The binder covered a largely helical surface of Golgi phosphoprotein 3 (GPP34) from Micromonosporaceae, where nonpolar side chains lay beside a few basic ones and an acidic loop marked one edge. The structures described here were computed, and every effect reflects a model's assessment of the interface, not a measurement.

Target sequence: MRRARTPTELTLTEEFFLVALDDSTGRPIVGRDLLGAGLAGTAIVTLILAGRAEIRDDLLVPVDGQPLGDPVADPLLAELRLEQRQPVPDWIALMRPGLPGVVAEDLETIGVLRTELVRHPVTRRMTTRFPAMDPVRAAGPRVRLGHALGRVVAVDARTAALAQIVRATGTEGWFVTMYGATVRRQLTATASRLDPQLTAVVEAINHPVPRSRLAVRLWPQRDTSIAW

Starting binder: GPRERVRSVLARAEANLEADEGFDDAYKRLANQASLNHHYHPEVYDEFRDRYLEATTEEEKKAVLEEALAFLKEHEDEIVAFQEKVLAQQ

The two are predicted to dock like this:
Amino acid sequence: MRRARTPTELTLTEEFFLVALDDSTGRPIVGRDLLGAGLAGTAIVTLILAGRAEIRDDLLVPVDGQPLGDPVADPLLAELRLEQRQPVPDWIALMRPGLPGVVAEDLETIGVLRTELVRHPVTRRMTTRFPAMDPVRAAGPRVRLGHALGRVVAVDARTAALAQIVRATGTEGWFVTMYGATVRRQLTATASRLDPQLTAVVEAINHPVPRSRLAVRLWPQRDTSIAW
Amino acid sequence: GPRERVRSVLARAEANLEADEGFDDAYKRLANQASLNHHYHPEVYDEFRDRYLEATTEEEKKAVLEEALAFLKEHEDEIVAFQEKVLAQQ
């Protein structure tokens, strides 16, 4: 029997996953690496906004160990408390391979999505899809972000960070197509007003990290069975 | 609000049809709008998508887009109500 969380509010990481997903096909609109990097970025942003972590001298460091009840951010916070101080790009690179599977499982557990394996009858290639189980909750983050980006008003730090991660992962195109030049003006405005720590996280999403620095033992790989 | 944004999307697609150009841009706008509300009429929206992707002439593309635009306009209240429902959940 699956455990269910209170379904009233999604985490920032859950929201980004849903923004990066095409509702009608259930397929991600970006590749696994960018999806994972964006998800890692949202987990770090969550810890910073909640006062659980800070960036000091380009290193992500824990400040307060109290968990949030967030299935991605809490394990990250636990790893930070082991005093493995690493630059933000290194944490993102370590986390991104495993995060899409973790977040997809979480969204299925709370009843928002389901996971579906599809085999092409000719090529026999397996791919994973995420059809909506709850259309309101599945569409919510994209609708809310679209309405925030379609206005010329200040937004809160959480919305600004989400918007910038959307831009950094190349997922803003949907919003630009739907709402036009206002979206680009608002993305520029939210970037210029973004807290410097959050800006550092956003910039780290596309920062290359040499493979030799990616020790495979720092972040648990919970489920690598997602077929991309 | 939601109604003005929905109308703006539809109006831009309509302008492409009236100018007899930019059908791929119009398709993207209408498909994106439909994806938000796909669960209301999944067979209809899947059919519009399939017909557009299978079209081989500009005349065929235009006809699909005209039908899709008319359908979305007919269901504007439904589309707006869904977005209002989503936004009301805080």

Each mutant was built on and compared with the incumbent, the best design up to that point.

## N32A

N32A was predicted to strengthen binding greatly and became the incumbent. In binder helix 2, Asn32 had rested against the target's Trp174 and Met178. Alanine kept both neighbors, added target Thr177 and made a hydrogen bond from its backbone to Trp174, as the binder's Ser35 also bonded to that tryptophan. The smaller side chain probably let the helix settle closer.

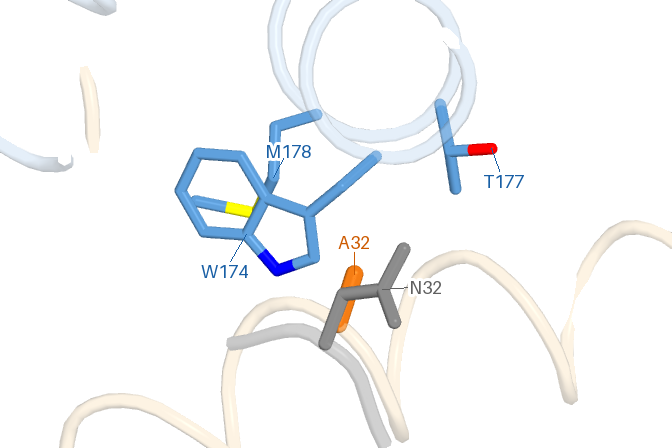
N32A, with the old side chain in gray, the new in orange, and target Trp174, Thr177 and Met178 in blue. Throughout, dashed lines are the polar contacts of just the one model drawn; the text follows the consensus of the predictions, so the two can differ.

## H39L

H39L was computed to be strongly unfavorable and was dropped. His39, in binder helix 2, had touched target Pro135; leucine reached both Pro135 and Ala139, and other binder residues gained contacts with the acidic loop. These additions did not explain the penalty.

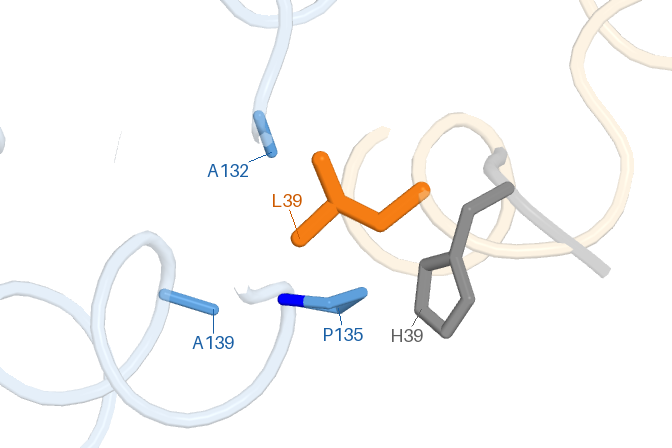
H39L beside target Pro135 and Ala139.

## A31Y

The predicted effect of A31Y was large and positive, and the swap was kept. Ala31 in binder helix 2 had no stable partner, whereas tyrosine reached the target loop, lying against Asp22 and Ser24 and hydrogen bonding to Asp22. A long ring ending in a hydroxyl seemed well suited to this polar edge.

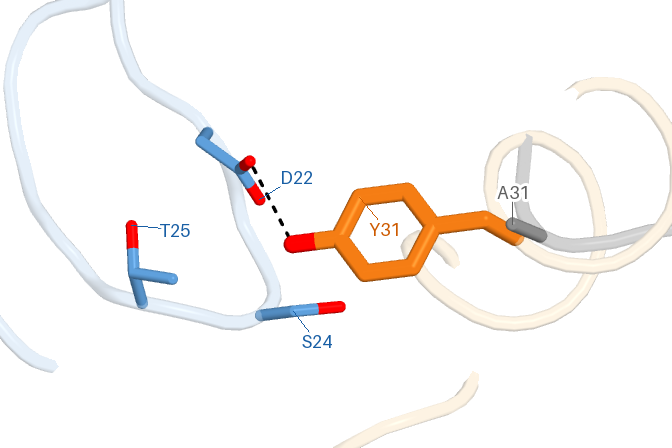
A31Y with target Asp22, Ser24 and Thr25.

## A32Y

A32Y was predicted to impair binding severely, so alanine stayed. Tyrosine touched target Trp174, Thr177 and Met178, but the hydrogen bond from the binder backbone to Trp174 disappeared. As with asparagine, extra bulk probably held the helix away from the surface.

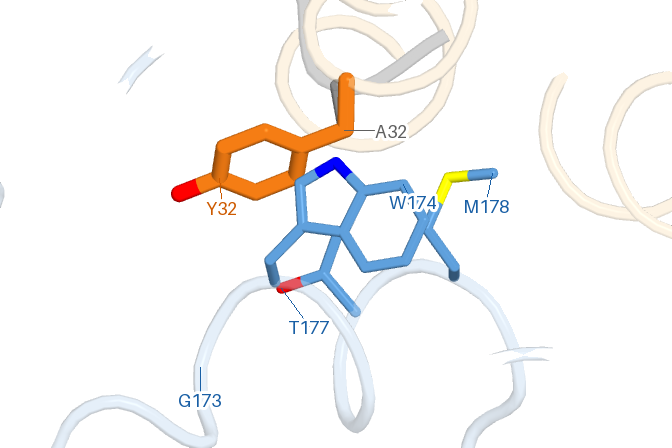
A32Y next to target Trp174, Thr177 and Met178.

## F82V

F82V, in binder helix 4, was predicted to destabilize the complex markedly and was rejected. The phenylalanine ring had spanned target Pro135, Val136 and Ala139, while valine only grazed Ala139. Nonpolar character was apparently insufficient without the reach to cover this patch.

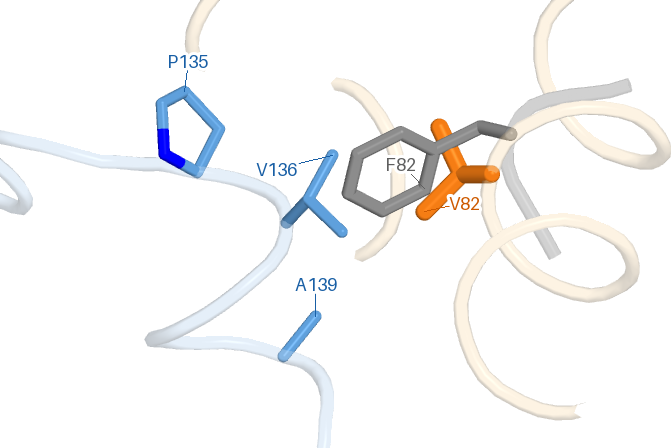
F82V with target Pro135, Val136 and Ala139.

## R5V/V86I

Together, R5V/V86I were predicted to improve binding, giving a new incumbent. In binder helix 1, Val5 met target Tyr179 as arginine had. In helix 4, Ile86 retained valine's target partners, Val136, Ala139, Gly140 and Val143. The binder's Arg12 also gained hydrogen bonds to the target backbone at Thr177 and Met178. A better nonpolar fit was plausible, but neither swap could be credited alone.

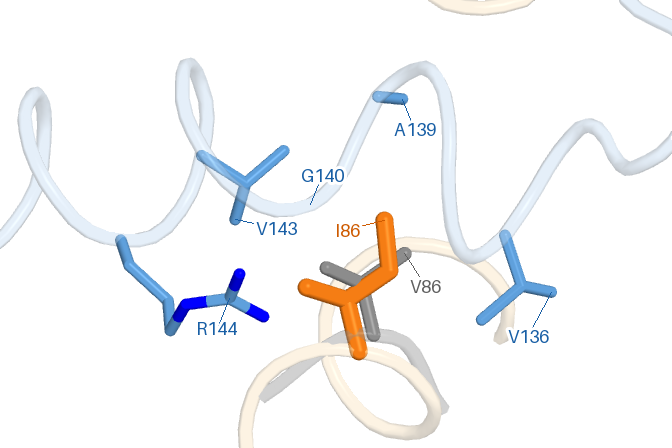
V86I among target Val136, Ala139, Gly140 and Val143.

## P2L/I86W

P2L/I86W was computed to be highly unfavorable, and neither swap was retained. The binder's Pro2 had made no consistent contact, while Ile86 had sat against the target helix around Gly140. The mutant could not be placed reliably, leaving its contacts unknown. Tryptophan may have been too large for that site, though a cost from Leu2 could not be excluded.

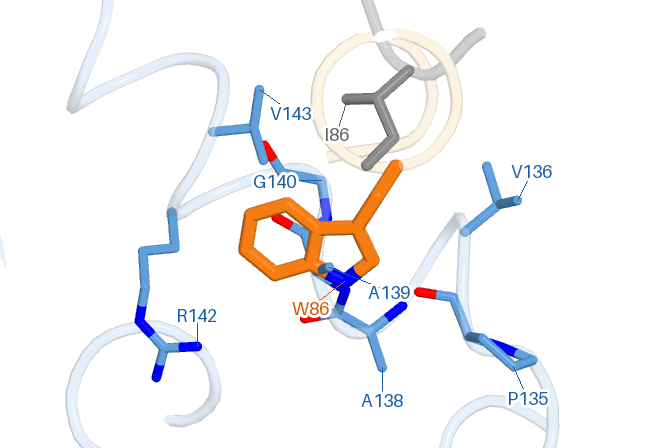
I86W laid onto the earlier design's pose, with target Val136, Ala139, Gly140 and Val143.

## I86T

I86T was predicted to weaken binding, and the incumbent stood. Threonine still met target Val136, Gly140 and Val143 but lost Ala139. It branches like isoleucine, yet is shorter and carries a hydroxyl, probably a poorer match for this nonpolar surface.

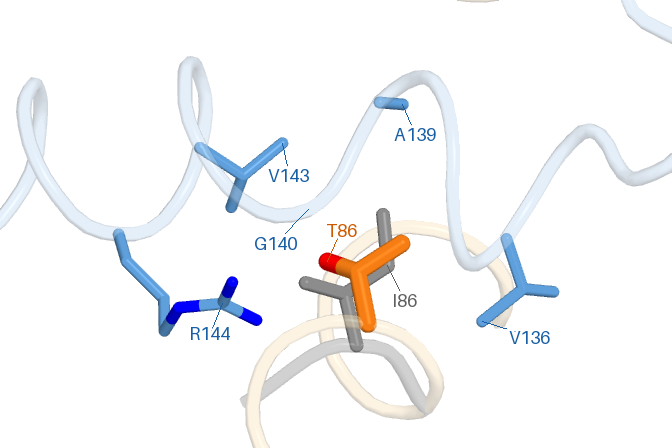
I86T facing target Val136, Ala139, Gly140 and Val143.

## Q83M/L87M

For Q83M/L87M the predicted effect was essentially neutral, and the pair was not adopted. Both helix 4 methionines reproduced the earlier contacts: binder position 83 with target Val143, and position 87 with target Val143, Arg144 and His147. These sites appeared tolerant of methionine, unless opposing effects canceled.

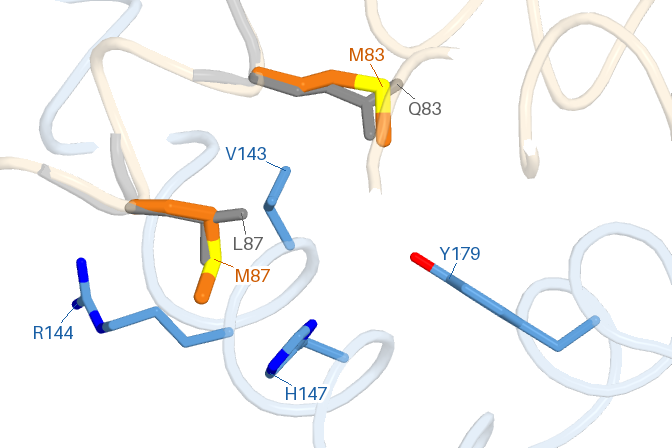
Q83M/L87M near target Val143, Arg144 and His147.

## I86G

With I86G, binding was predicted to weaken sharply, so isoleucine remained. Glycine made a backbone hydrogen bond to target Arg144 but gave up the contacts with Val136, Ala139, Gly140 and Val143. The new bond apparently could not repay the loss of nonpolar burial, consistent with the milder cost of threonine.

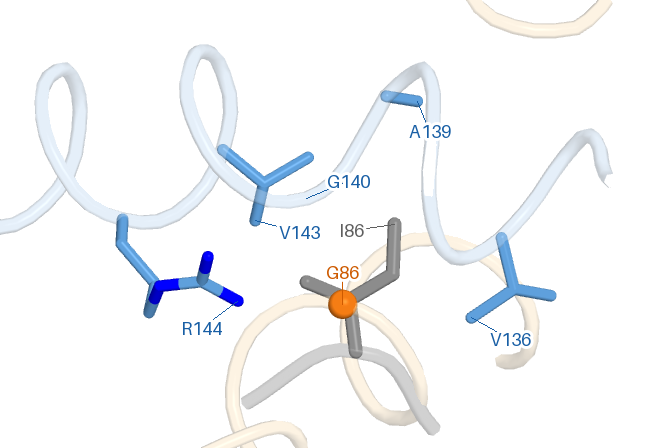
I86G with target Val136, Ala139, Gly140, Val143 and Arg144.

## H38E

H38E had a strongly negative predicted effect and was set aside. His38, in binder helix 2, had leaned on target Ser24; glutamate met Pro135 instead. The binder's His39 lost Pro135, and its Arg12 lost the bonds to the target backbone. A negative charge near target Asp22 and Asp23 may have pushed the binder out of position.

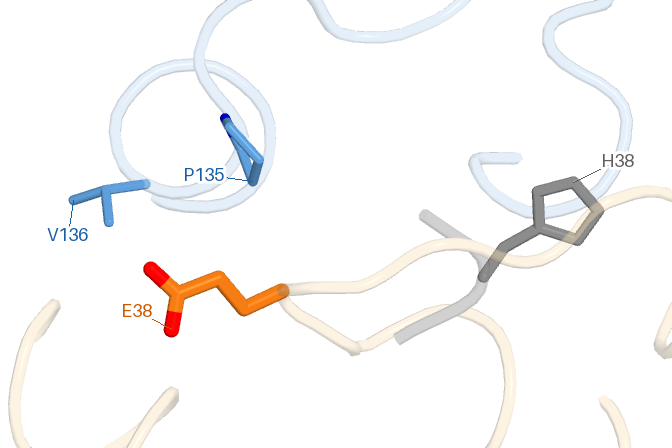
H38E, with the old binder laid onto the new pose, beside target Pro135 and Val136.

## L36W

L36W was predicted to destabilize the complex substantially and was discarded. Leu36, in binder helix 2, had contacted target Val143 and Trp174. Tryptophan added Arg142, Phe175, Met178 and Tyr179, but binder Ala32 lost its hydrogen bond to Trp174 and binder Tyr31 no longer lay against target Asp22. The large ring probably made room at its neighbors' expense.

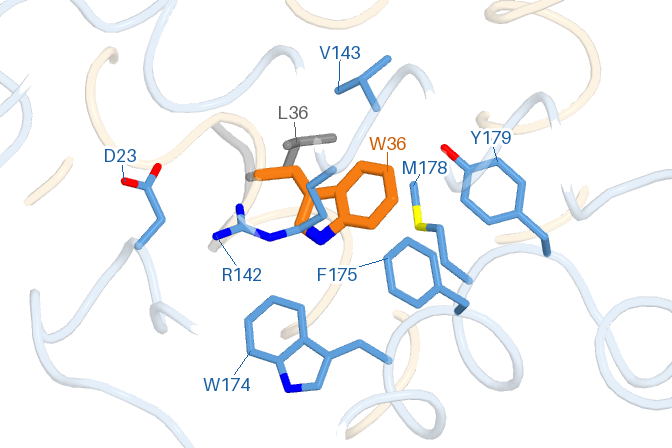
L36W amid target Arg142, Val143, Trp174, Phe175, Met178 and Tyr179.

## L36F

L36F was also computed to be very unfavorable, leaving leucine in place. Phenylalanine kept target Val143 and Trp174 and added Met178, while binder Arg12 lost its bond to the Met178 backbone. These modest changes did not account for so large a penalty, although both aromatic mutants suggested limited room.

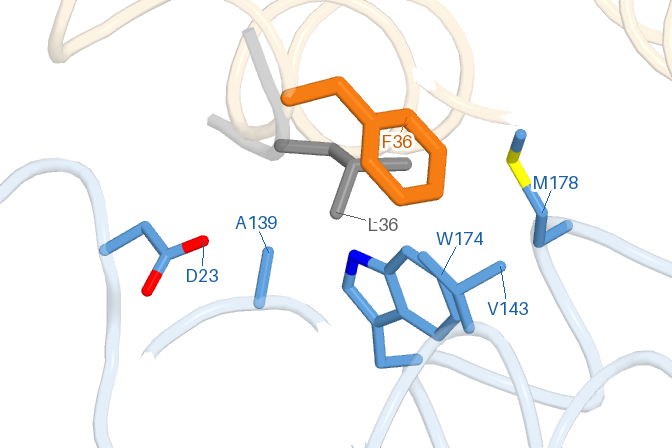
L36F beside target Val143, Trp174 and Met178.

## Y31L

Y31L was predicted to impair binding and was not carried forward. Leucine found no lasting partner, forfeiting tyrosine's hydrogen bond to target Asp22 and its contacts with Asp22 and Ser24. Like alanine, it presumably lacked the reach and polar tip to engage the loop.

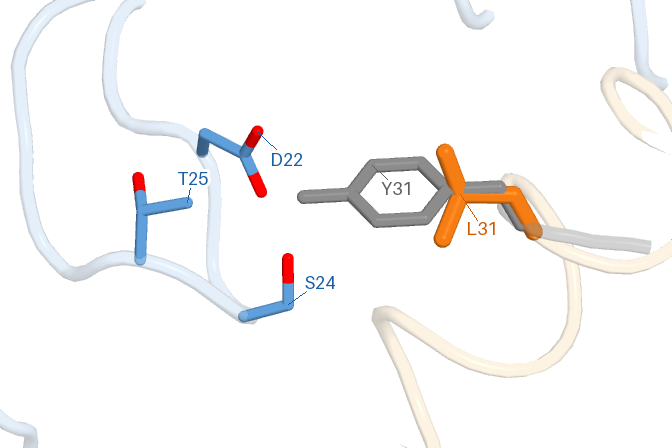
Y31L opposite target Asp22, Ser24 and Thr25.

## Q33V

Q33V was predicted to stabilize the complex and became the incumbent. Both side chains touched target Met178 from binder helix 2, but valine probably suited the nonpolar methionine better than an amide did. Binder Val5 now reached Met178 too, and binder Ser35 gained hydrogen bonds to target Arg142 and Trp174. Meanwhile, the binder's Leu36 lost target Val143, and its Arg12 lost the bond to the Met178 backbone.

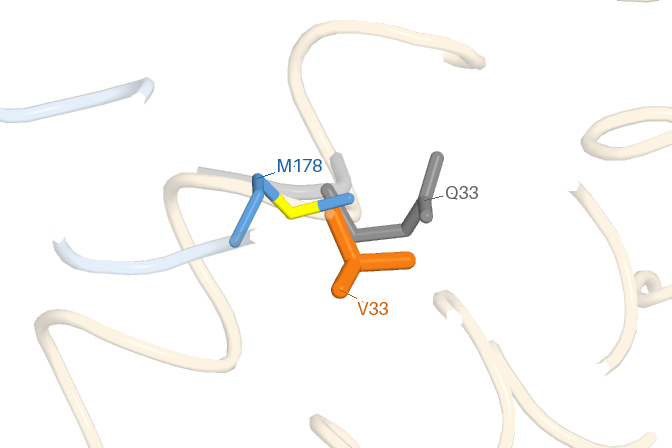
Q33V next to target Met178.

## L36R

The predicted effect of L36R was heavily negative, and the incumbent held. Where leucine had touched target Trp174, arginine also met Asp23, Arg142 and Val143, forming a salt bridge with Asp23. However, its charge lay close to Arg142, and binder Ser35 and His38 lost hydrogen bonds to target Arg142 and Ser24, respectively. Repulsion may have compounded the crowding suspected with the aromatic rings.

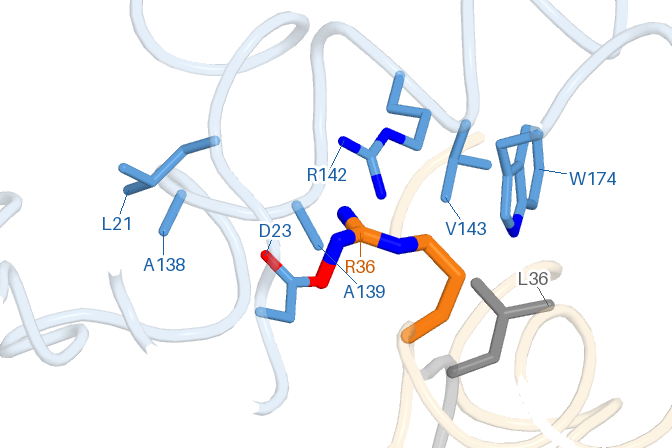
L36R among target Asp23, Arg142, Val143 and Trp174.

## The resulting interface

The best design overall carried R5V/A31Y/N32A/Q33V/V86I. It was predicted to bind far more strongly than the start, and its interface was modeled with confidence.

Final binder: GPREVVRSVLARAEANLEADEGFDDAYKRLYAVASLNHHYHPEVYDEFRDRYLEATTEEEKKAVLEEALAFLKEHEDEIVAFQEKILAQQ

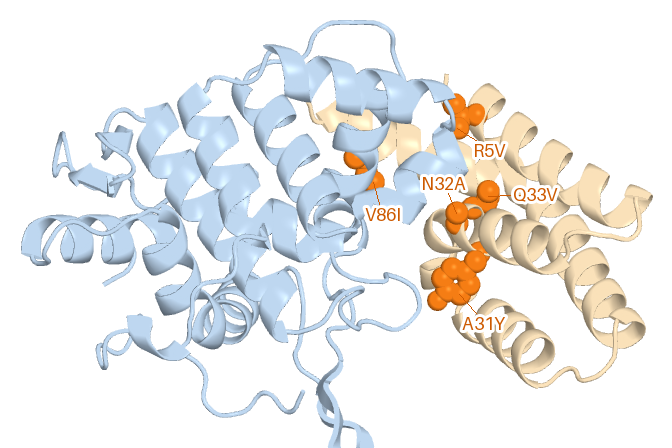
The whole final complex, with the target in pale blue, the binder in pale orange and side chains that differ from the start as orange spheres.

The predictions favored an interface carried mainly by binder helices 2 and 4. On helix 2, they preferred a tyrosine at 31 to reach target Asp22, a small alanine at 32 so the backbone could approach target Trp174, and a compact nonpolar valine at 33 against target Met178. Binder Ser35 supplied hydrogen bonds, while Leu36, His38 and His39 each outperformed the replacements tried. On helix 4, the preference was for a broad phenylalanine ring at 82 and a medium-sized aliphatic residue at 86, although isoleucine's advantage over valine was seen only alongside Val5 in helix 1.

The predictions argued against bulk at binder position 32, aromatic rings or arginine at 36, glutamate at 38, leucine at 31 or 39, a short side chain at 82, and threonine or glycine at 86. Overall, they favored side chains matched to their site in size and polarity over those that merely touched more of the target.